The target is a Coenzyme Q-binding protein COQ10 START domain-containing protein from Bilateria, possibly just one domain of it.

Target sequence: MKLAQRAALGYMGGATRTLMRYSMNQMFDVVSEVEHYHKFVPYCKKSQVTSRRPGFLKADLVVGFPPVVESYTSSVTLARPHLVRAVCTEGKLFNHLLTIWKFSPGIHGQPDTCTLDFSVSFEFRSMIHSQMAHVFFSDAVRKNVNSFLVEAQRRYGKESILARRPQIVETS

Starting minibinder: SEVSDDQKALLLLFVNAYFPADPNEKVPREEQERILRKGLKYINPSFLLESLEAAGYKDFAEVAKELIAEQ

Computed backbone of the complex, before any changes:
């Protein structure tokens, strides 16, 4: 698997696929409104959009758990309602973080549903033994994707969470 | 003495994976032990304990003290 080969070089990656009882535009709004992440993304302390133009934004993010604090700038490409792609290359603890959210039709004939595909690629700045981090990483990916599902429920109603869970399709 | 960047990264991954965002959320003791045994395999015990205390996870910190003492 390509992710396993990247993990041997210090990269980690994962992917999930989730059927959502929310429209493509609803889920796009939850994911693309980066300014709100500090309200619902675990351990996100700051999420401030610093520039915005059509199809693109930059945001300053802070994640932390005492005494660890990580600050970085995310460059986000947007193609409503299909794509949110974020790249960060300036973290203290990591060289590279890429996240890709893709939205496609869910259940045929039901426009209030969508398929949500999430992928992440992560490279630590230090050489870290990938086997030690693999268990934590896949579970952290699931939990972070789930935080967006919980936020969708808060904005649009509860019905989807009982029928859905993120399904891991690839990890490194 | 100083905590490595690898240990900091492992801590962030670990807490992101298993900890409730609210430090006051009740978690069954058995589940706390299961989670903490996972973390103690890879994270320096003193660093983990100090982090839990600083972040306000009092129940987790007490269980961690007990698990560390078993070693």
């Amino acid at each position: 698997m390509k992710l396993a080969q990247r993990a041997a070089l210090g990269y980690m990656g994962g992917a999930t696929r989730t059927l959502m009882r929310y429209s493509m535009n609803q889920m796009f709004d939850v994911v693309s409104e980066v300014e709100h992440y500090h309200k619902f993304v675990p351990y996100c302390k700051k999420s401030q959009v610093t520039s915005r133009r059509p199809g693109f934004l930059k945001a300053d993010l802070v994640v932390g758990f005492p005494p660890v604090v990580e600050s970085y700038t995310s460059s986000v490409t947007l193609a409503r309602p299909h794509l949110v792609r974020a790249v960060c290359t300036e973290g203290k603890l990591f060289n590279h973080l890429l996240t890709i959210w893709k939205f496609s039709p869910g259940i045929h004939g039901q426009p209030d549903t969508c398929t949500l595909d999430f992928s992440v690629s992560f490279e630590f700045r230090s050489m870290i033994h990938s086997q030690m981090a693999h268990v934590f990483f896949s579970d952290a990916v699931r939990k972070n994707v789930n935080s967006f599902l919980v936020e969708a429920q808060r904005r649009y109603g509860k019905e989807s969470i009982l029928a859905r869970r993120p399904q891991i399709v690839e990890t490194s | 003495s100083e905590v490595s960047d690898d240990q900091k990264a492992l801590l962030l991954l670990f807490v992101n994976a298993y900890f409730p965002a609210d430090p006051n959320e009740k978690v069954p003791r058995e589940e706390q032990e299961r989670i903490l045994r996972k973390g103690l395999k890879y994270i320096n015990p003193s660093f983990l304990l100090e982090s839990l205390e600083a972040a306000g996870y009092k129940d987790f910190a007490e269980v961690a003290k007990e698990l560390i003492a078993e070693q």

Every structure and binding effect described here was predicted, and none was measured.

The first variant made two swaps in the binder's first helix, Asp6→Met and Leu10→Trp. Asp6 had rested against the target's Ile128, and Leu10 against its Ala133 and Phe136. The pair was expected to weaken binding, so the starting design remained the reference, the best design so far. Met6 kept Ile128, while Trp10 traded Ala133 for Met132, and the binder's Leu13 lost the target's Phe124. The bulky indole may have nudged the helix out of place.

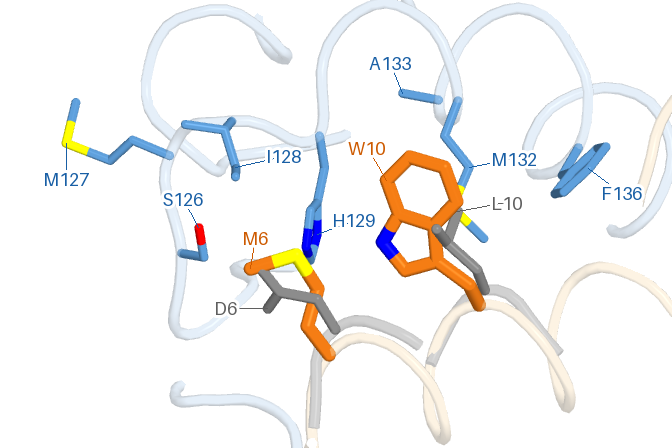
Leu10→Trp and Asp6→Met near the target's Ile128, Met132, Ala133 and Phe136, with old side chains gray, new ones orange and target residues blue. These views use one predicted model apiece and draw its polar contacts as dashes; some don't hold up in repeat predictions, and the text doesn't count them.

Further along that helix came Leu11→Lys and Leu12→Tyr. Leu11 had touched the target's Phe65, and Leu12 its Gly64 and Val68. When evaluated, these swaps hurt predicted binding and were dropped. Lys11 hydrogen-bonded to the Phe65 backbone, but Tyr12 left its old partners for Leu93, and the binder's Ser51 lost its hydrogen bond to the target's Pro66. A charge and a rigid ring probably suited this greasy loop less well than leucines.

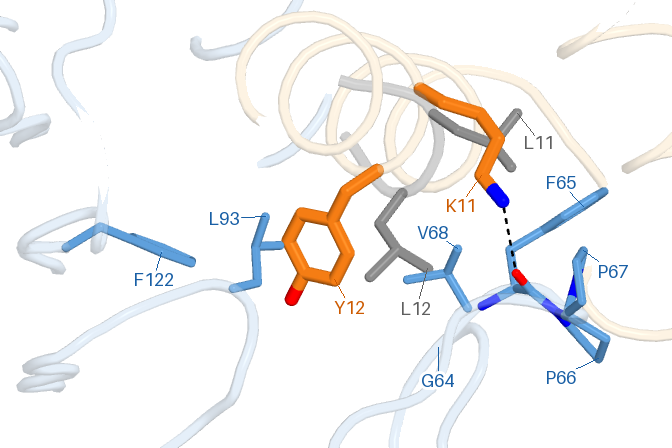
Leu12→Tyr and Leu11→Lys beside the target's Gly64, Phe65, Val68 and Leu93.

Asp5→Thr changed a residue near the start of the first helix that leaned on the target's Leu93. In the model, the binder held the target about as before, and the swap was not kept. Thr5 touched Leu93 too, suggesting that this contact did not need an acid.

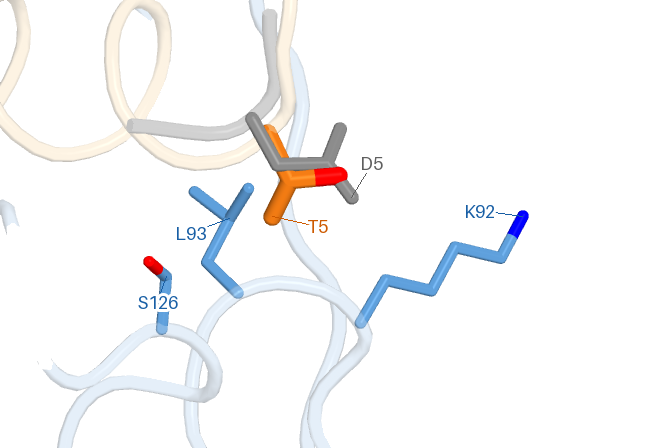
Asp5→Thr near the target's Lys92, Leu93 and Ser126.

Leu12→Met revisited the binder position facing the target's Gly64 and Val68. It was expected to improve binding, and this variant became the reference. Met12 kept both partners and added Phe65. Methionine is hydrophobic like leucine but unbranched and more flexible, which probably let it settle more closely against the loop.

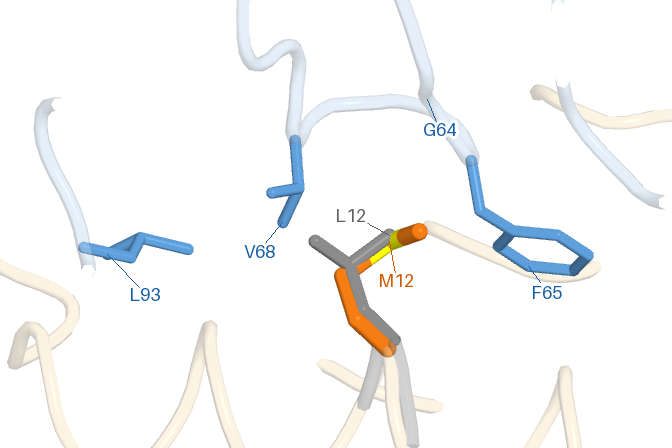
Leu12→Met among the target's Gly64, Phe65, Val68 and Leu93.

Leu11→Ile was paired with Lys38→Leu in the binder's second helix. Leu11 had lain against the target's Phe65, while Lys38 only grazed its Phe136. The combination neither helped nor hurt predicted binding and was set aside. Ile11 held on to Phe65 and Leu38 made firmer contact with Phe136, but the binder's Met12 lost the target's Gly64, so small gains and losses may have canceled.

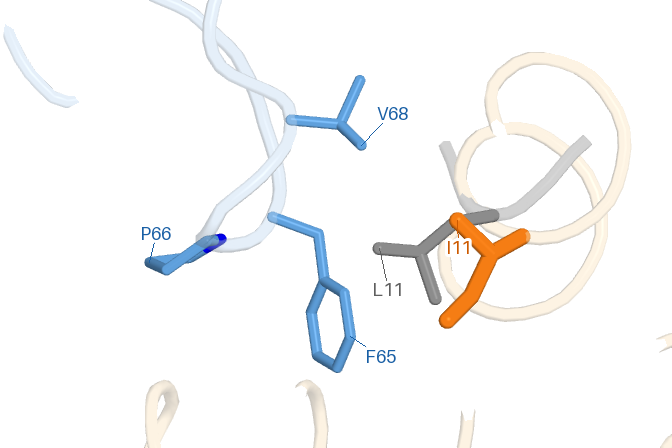
Leu11→Ile beside the target's Phe65, Pro66 and Val68.

Next came Ala17→Val, late in the first helix, and Leu52→Phe in the third. Ala17 had nestled against the target's Phe136, Asp139 and Ala140, and Leu52 against its Phe65. The modeled binder now bound much less readily, and both swaps were discarded. The new residues kept those partners, and Val17 added a backbone hydrogen bond to Lys143, but the binder's Tyr18 lost the target's Asp139 entirely. A branched valine may have crowded a tight spot, although the larger Phe52 could share the blame.

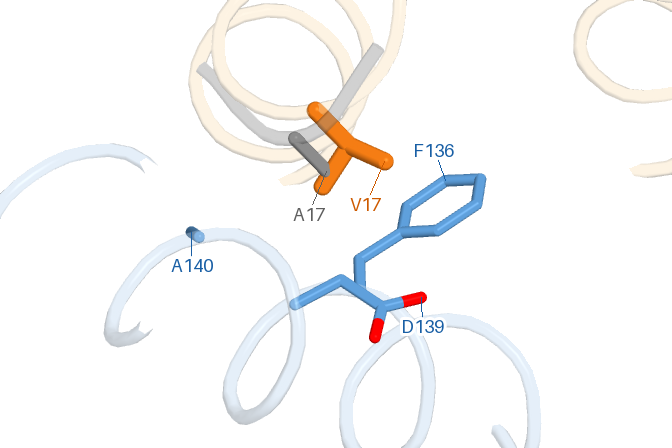
Ala17→Val against the target's Phe136, Asp139 and Ala140.

Val15→Gln, in the first helix, came with Leu52→Met. Both old residues had touched the target's Phe65, and Val15 also met its Tyr43, including through a backbone hydrogen bond. The pair was expected to strengthen binding and joined Met12 in the new reference. Gln15 kept valine's contacts, Met52 had no lasting contact with the target, and the binder's Asp5 moved from the target's Leu93 to a hydrogen bond with Ser126. These contacts did not clearly explain the gain, though glutamine generally favors helices more than valine does.

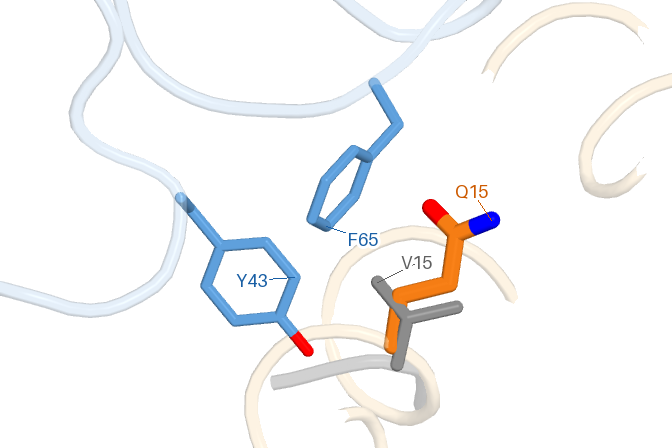
Val15→Gln beside the target's Tyr43 and Phe65.

Leu11→Tyr and Gln15→Lys altered neighboring turns of the first helix. In this reference, Leu11 touched the target's Val68, and Gln15 its Tyr43 and Phe65. Evaluation showed a large drop in predicted binding, so neither stayed. Lys15 kept glutamine's contacts, and Tyr11 spread along the target from Phe65 to Val68, hydrogen-bonding to the Pro66 backbone. However, the binder's Asp5 and Asp6 lost the target's Ser126 and Ile128. The extra contact at one loop may have pulled the helix away from another.

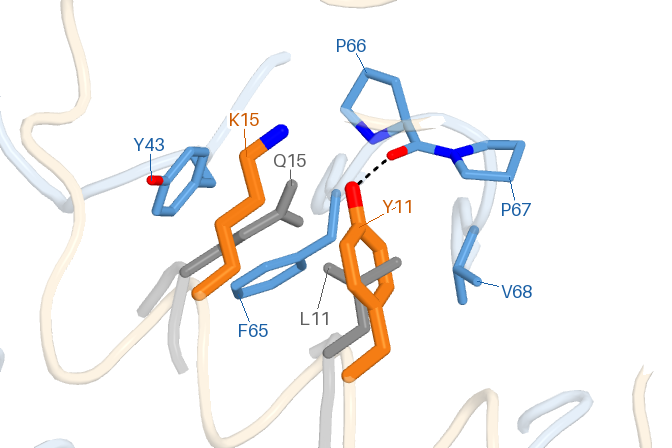
Gln15→Lys and Leu11→Tyr near the target's Tyr43, Phe65, Pro66, Pro67 and Val68.

Asp6→Ala and Tyr18→Ala sat at opposite ends of the first helix. Asp6 had touched the target's Ile128 and His129 and hydrogen-bonded to the backbone of His129 and Ser130. Tyr18 had lain against its Phe136 and Asp139, hydrogen-bonding to the latter. With both swaps, the binder was predicted to bind far less readily, and the reference stood. The alanines only brushed the target, so the helix had probably lost a polar anchor at each end.

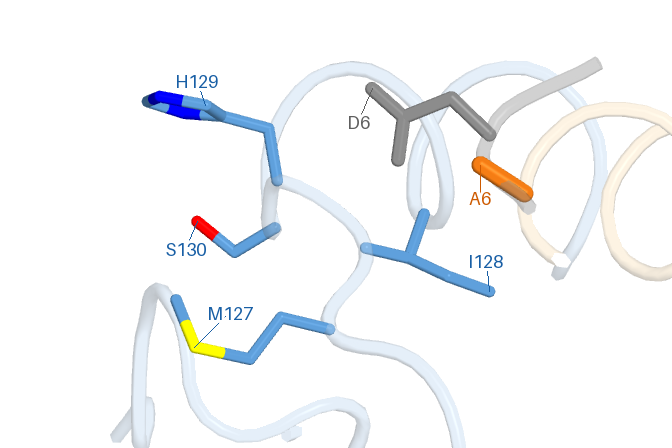
Asp6→Ala beside the target's Met127, Ile128, His129 and Ser130.

Met12→Arg and Gln15→Ala changed the middle of that helix. The binder's Met12 had sat among the target's Val68, Phe122 and Phe124, and Gln15 against its Tyr43 and Phe65. The swaps were expected to weaken binding sharply and were dropped. Arg12 left both phenylalanines and made only glancing contacts, while Ala15 retained Phe65 but held Tyr43 solely through its backbone hydrogen bond. Burying a charge is costly, which made arginine the likelier culprit.

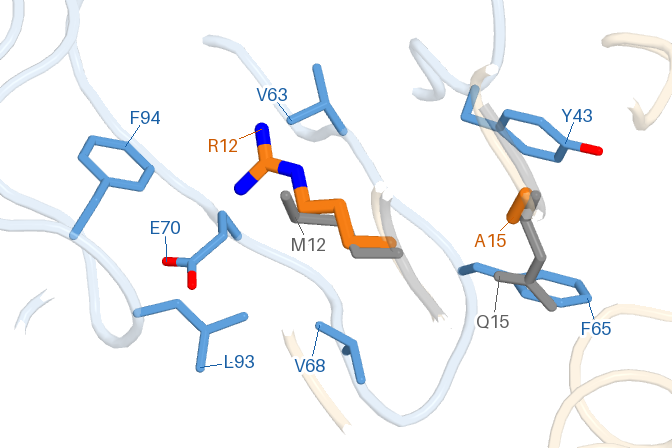
Met12→Arg and Gln15→Ala near the target's Tyr43, Phe65, Val68, Glu70 and Phe94.

Ser51→Ala changed a third-helix residue that hydrogen-bonded to the backbone of the target's Pro66. Evaluated alone, it hurt predicted binding and was not kept. Ala51 merely skimmed Pro66 and Pro67, and far away the binder's Asp6 loosened its hold on the target's His129 and Ser130. The serine hydroxyl probably helped fix the third helix against the proline loop, something a methyl group could not do.

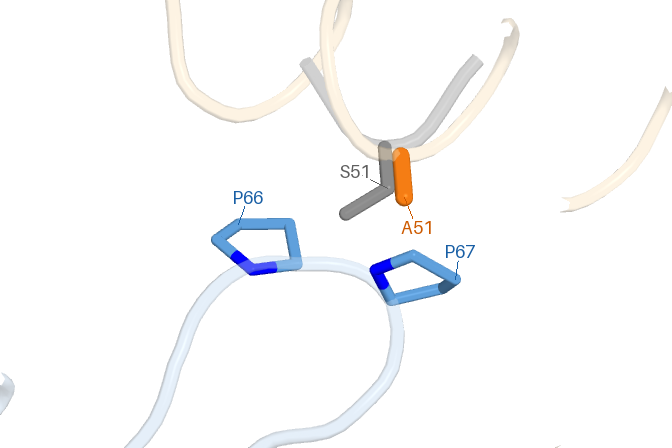
Ser51→Ala beside the target's Pro66 and Pro67.

Lys8→Arg, in the first helix, was combined with Ala54→Val in the third. Lys8 had touched the target's Leu93, and Ala54 its Pro66. The modeled binder now bound much less readily, leaving the reference unchanged. Arg8 added Val68 but lay near the target's positively charged Lys92, and Val54 lost Pro66. The binder's Asp6 also lost its hydrogen bonds to the target backbone. Charge repulsion, a poor fit for valine, or both could have been responsible.

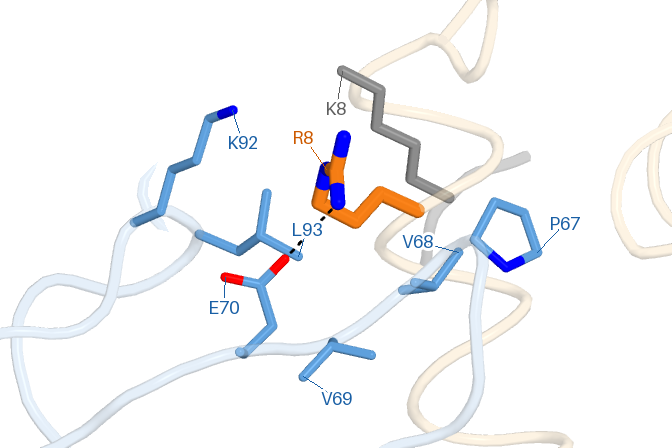
Lys8→Arg near the target's Val68, Glu70, Lys92 and Leu93.

Leu11→Glu and Tyr18→Phe returned to the first helix, where Leu11 touched the target's Val68 and Tyr18 met its Phe136 and Asp139. The pair was expected to weaken binding greatly and was discarded. The binder could no longer be placed reliably, so there were no new contacts to read. On chemical grounds, glutamate brought a charge to a hydrophobic patch, and phenylalanine lacked the hydroxyl that could bond to Asp139.

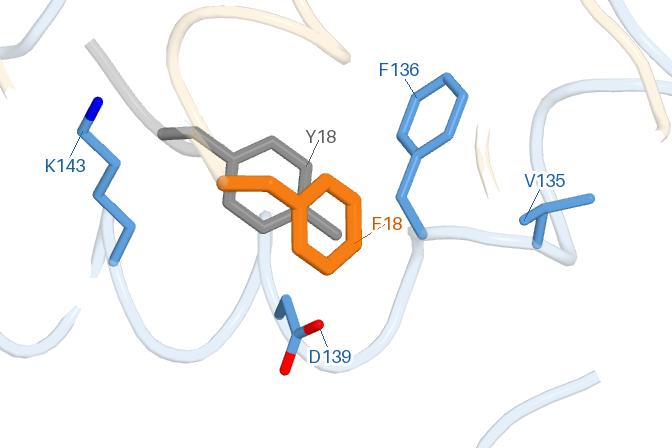
Tyr18→Phe near the target's Val135, Phe136, Asp139 and Lys143.

Ala17→Gly and Ala54→Gly affected the first and third helices. Ala17 had rested on the target's Asp139 and Ala140, and Ala54 on its Pro66. When evaluated, they badly hurt predicted binding and were dropped. Again the position of the binder was too uncertain to interpret. Glycine removes the contacting methyl group and tends to destabilize helices. Together with the earlier valine swaps, this suggested that alanine was a good size at these sites, though neither was changed alone.

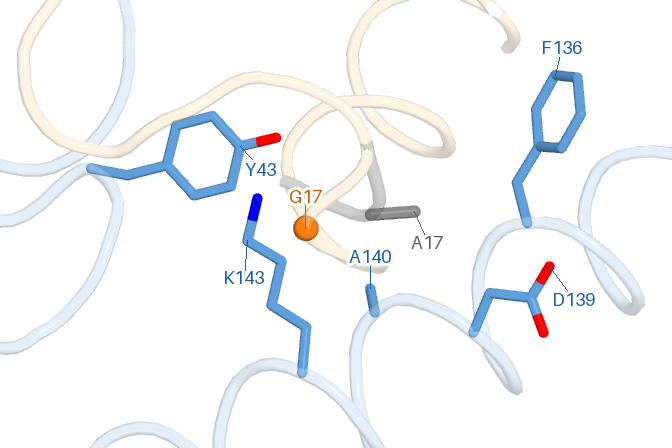
Ala17→Gly, laid onto the reference's pose, near the target's Phe136, Asp139 and Ala140.

Leu13→Phe was tried with Tyr18→Lys. Leu13, midway along the first helix, had been surrounded by the target's own Met12, Phe124, Ala133, Phe136 and Phe137, while Tyr18 held its Phe136 and Asp139. The binder was now predicted to bind far less readily, and the reference was retained. No trustworthy arrangement of the complex emerged. Lysine might in principle have paired with Asp139, but it offered no aromatic ring for Phe136, and Phe13 may have crowded its pocket.

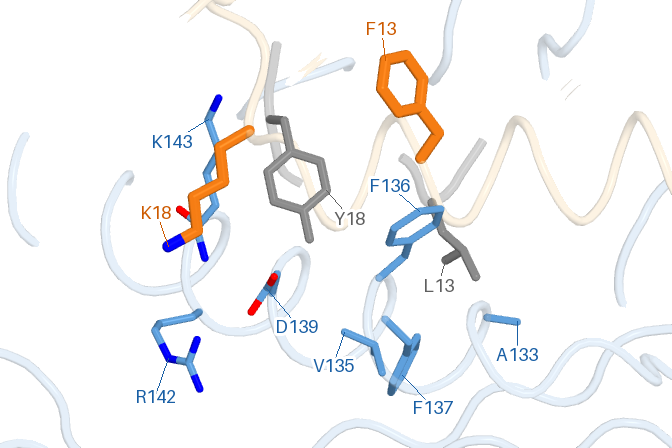
Leu13→Phe and Tyr18→Lys, laid onto the reference's pose, near the target's Ala133, Phe136, Phe137 and Asp139.

Leu13→Phe appeared again in the same hydrophobic pocket, this time with Tyr42→Trp at a second-helix position touching the target's Met132. The pair was expected to weaken binding and was not kept. Phe13 gained Phe122 and Ala140 but lost Ala133, and Trp42 added Val135 and Phe136. Meanwhile, the binder's Asp5 and Asp6 lost contacts with the target's Ser126, His129 and Ser130. The larger rings may have lifted the start of the first helix. The drop was smaller than before, hinting that losing Tyr18 had mattered in the previous variant.

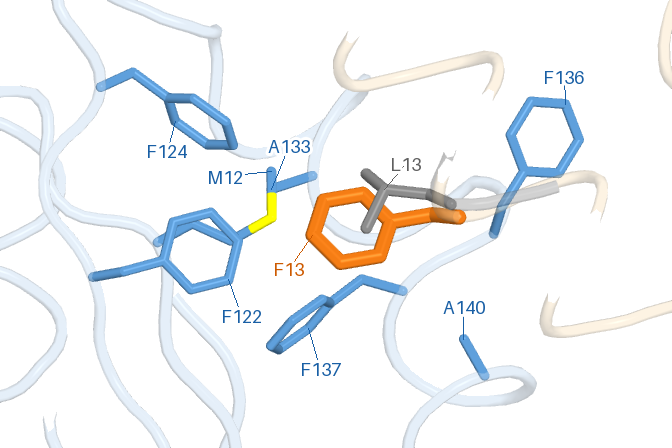
Leu13→Phe among the target's Met12, Phe122, Phe124, Ala133, Phe136, Phe137 and Ala140.

Phe19→Trp, in the loop after the first helix, came with Phe47→Asn in the third helix. The backbone of Phe19 had hydrogen-bonded to the target's Lys143, and Phe47 had covered its Pro67 and Val68. Evaluation left predicted binding essentially unchanged, so the reference stayed. Trp19 lost the hydrogen bond but reached Phe65, Asn47 made no persistent contact, and the binder's Leu11 picked up the target's Pro67. The new packing may have offset the losses.

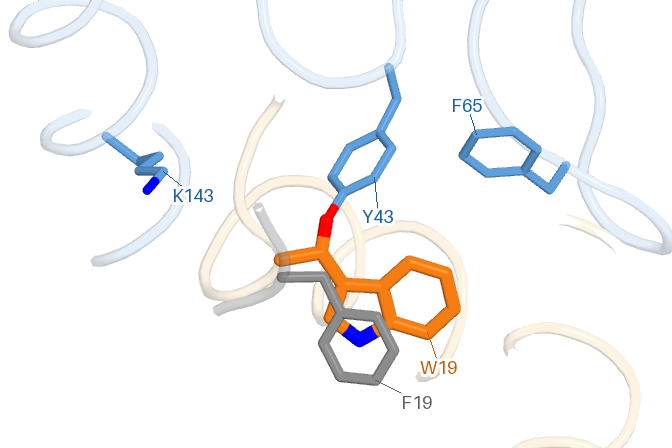
Phe19→Trp near the target's Tyr43, Phe65 and Lys143.

Asn16→Met, in the first helix, was paired with Ala21→Lys in the following loop. Asn16 had touched the target's Tyr43 and Ala140, with a backbone hydrogen bond to Tyr43, while Ala21 only grazed its Pro42. The modeled binder now bound more readily, and this variant became the reference. Met16 kept just the packing against Tyr43. Lys21 stretched past the target's Lys39, Phe40 and Pro42 and hydrogen-bonded to the backbone of His38, Val41 and Cys44. Backbone carbonyls exposed at the end of a helix suit a lysine's positive tip, so this was a plausible source of the gain, though Met16 may also have contributed.

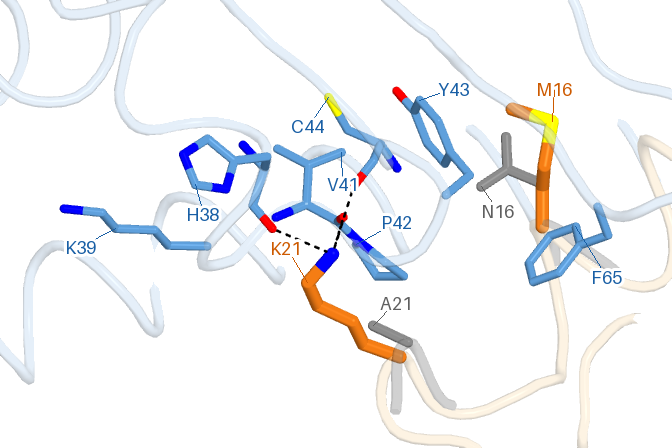
Ala21→Lys and Asn16→Met near the target's His38, Lys39, Val41, Pro42, Tyr43 and Cys44.

That variant was the best overall. It carried Leu12→Met, Val15→Gln, Asn16→Met, Ala21→Lys and Leu52→Met, had a confidently modeled interface, and was predicted to bind far better than the starting design.

Final sequence: SEVSDDQKALLMLFQMAYFPKDPNEKVPREEQERILRKGLKYINPSFLLESMEAAGYKDFAEVAKELIAEQ

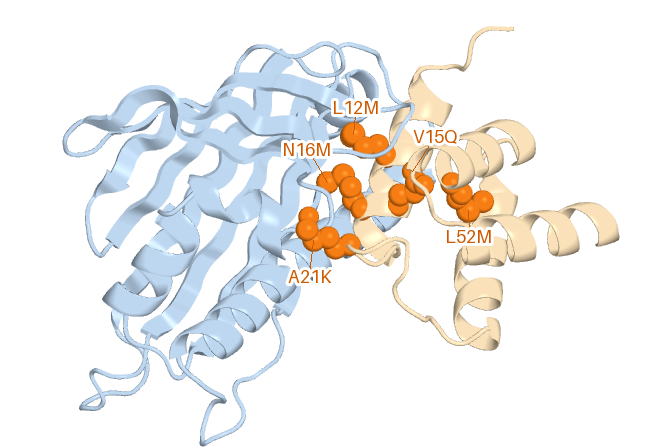
The whole final complex, with the target pale blue, the binder pale orange and side chains that differ from the start shown as orange spheres.

For this target, the predictions favored a helix with a hydrophobic middle and polar anchors at its ends. Binder positions 10, 12, 13 and 14 carried the hydrophobic contact with the target's Val68, Phe122, Phe124, Phe136 and Phe137. Flexible methionine did best at 12, and designs with leucine at 10 and 13 beat those with aromatic rings there. Position 11 accepted leucine or isoleucine, Gln15 and Met16 faced the target's Phe65 and Tyr43, and alanine was favored at 17 and 54.

The favored anchors on the binder were Asp6 at the target's His129 loop, Tyr18 at its Phe136 and Asp139, Ser51 at its Pro66 backbone, and Lys21 at the backbone around Val41. Only Met12 and Ser51 were shown to matter by single swaps, so the other preferences were less certain. The predictions argued against charges at 11 or 12, glycine in the contacting helices, and removing the hydrogen-bonding groups at 6, 18 or 51. They also argued against bulk that gained local contacts while loosening the helix elsewhere.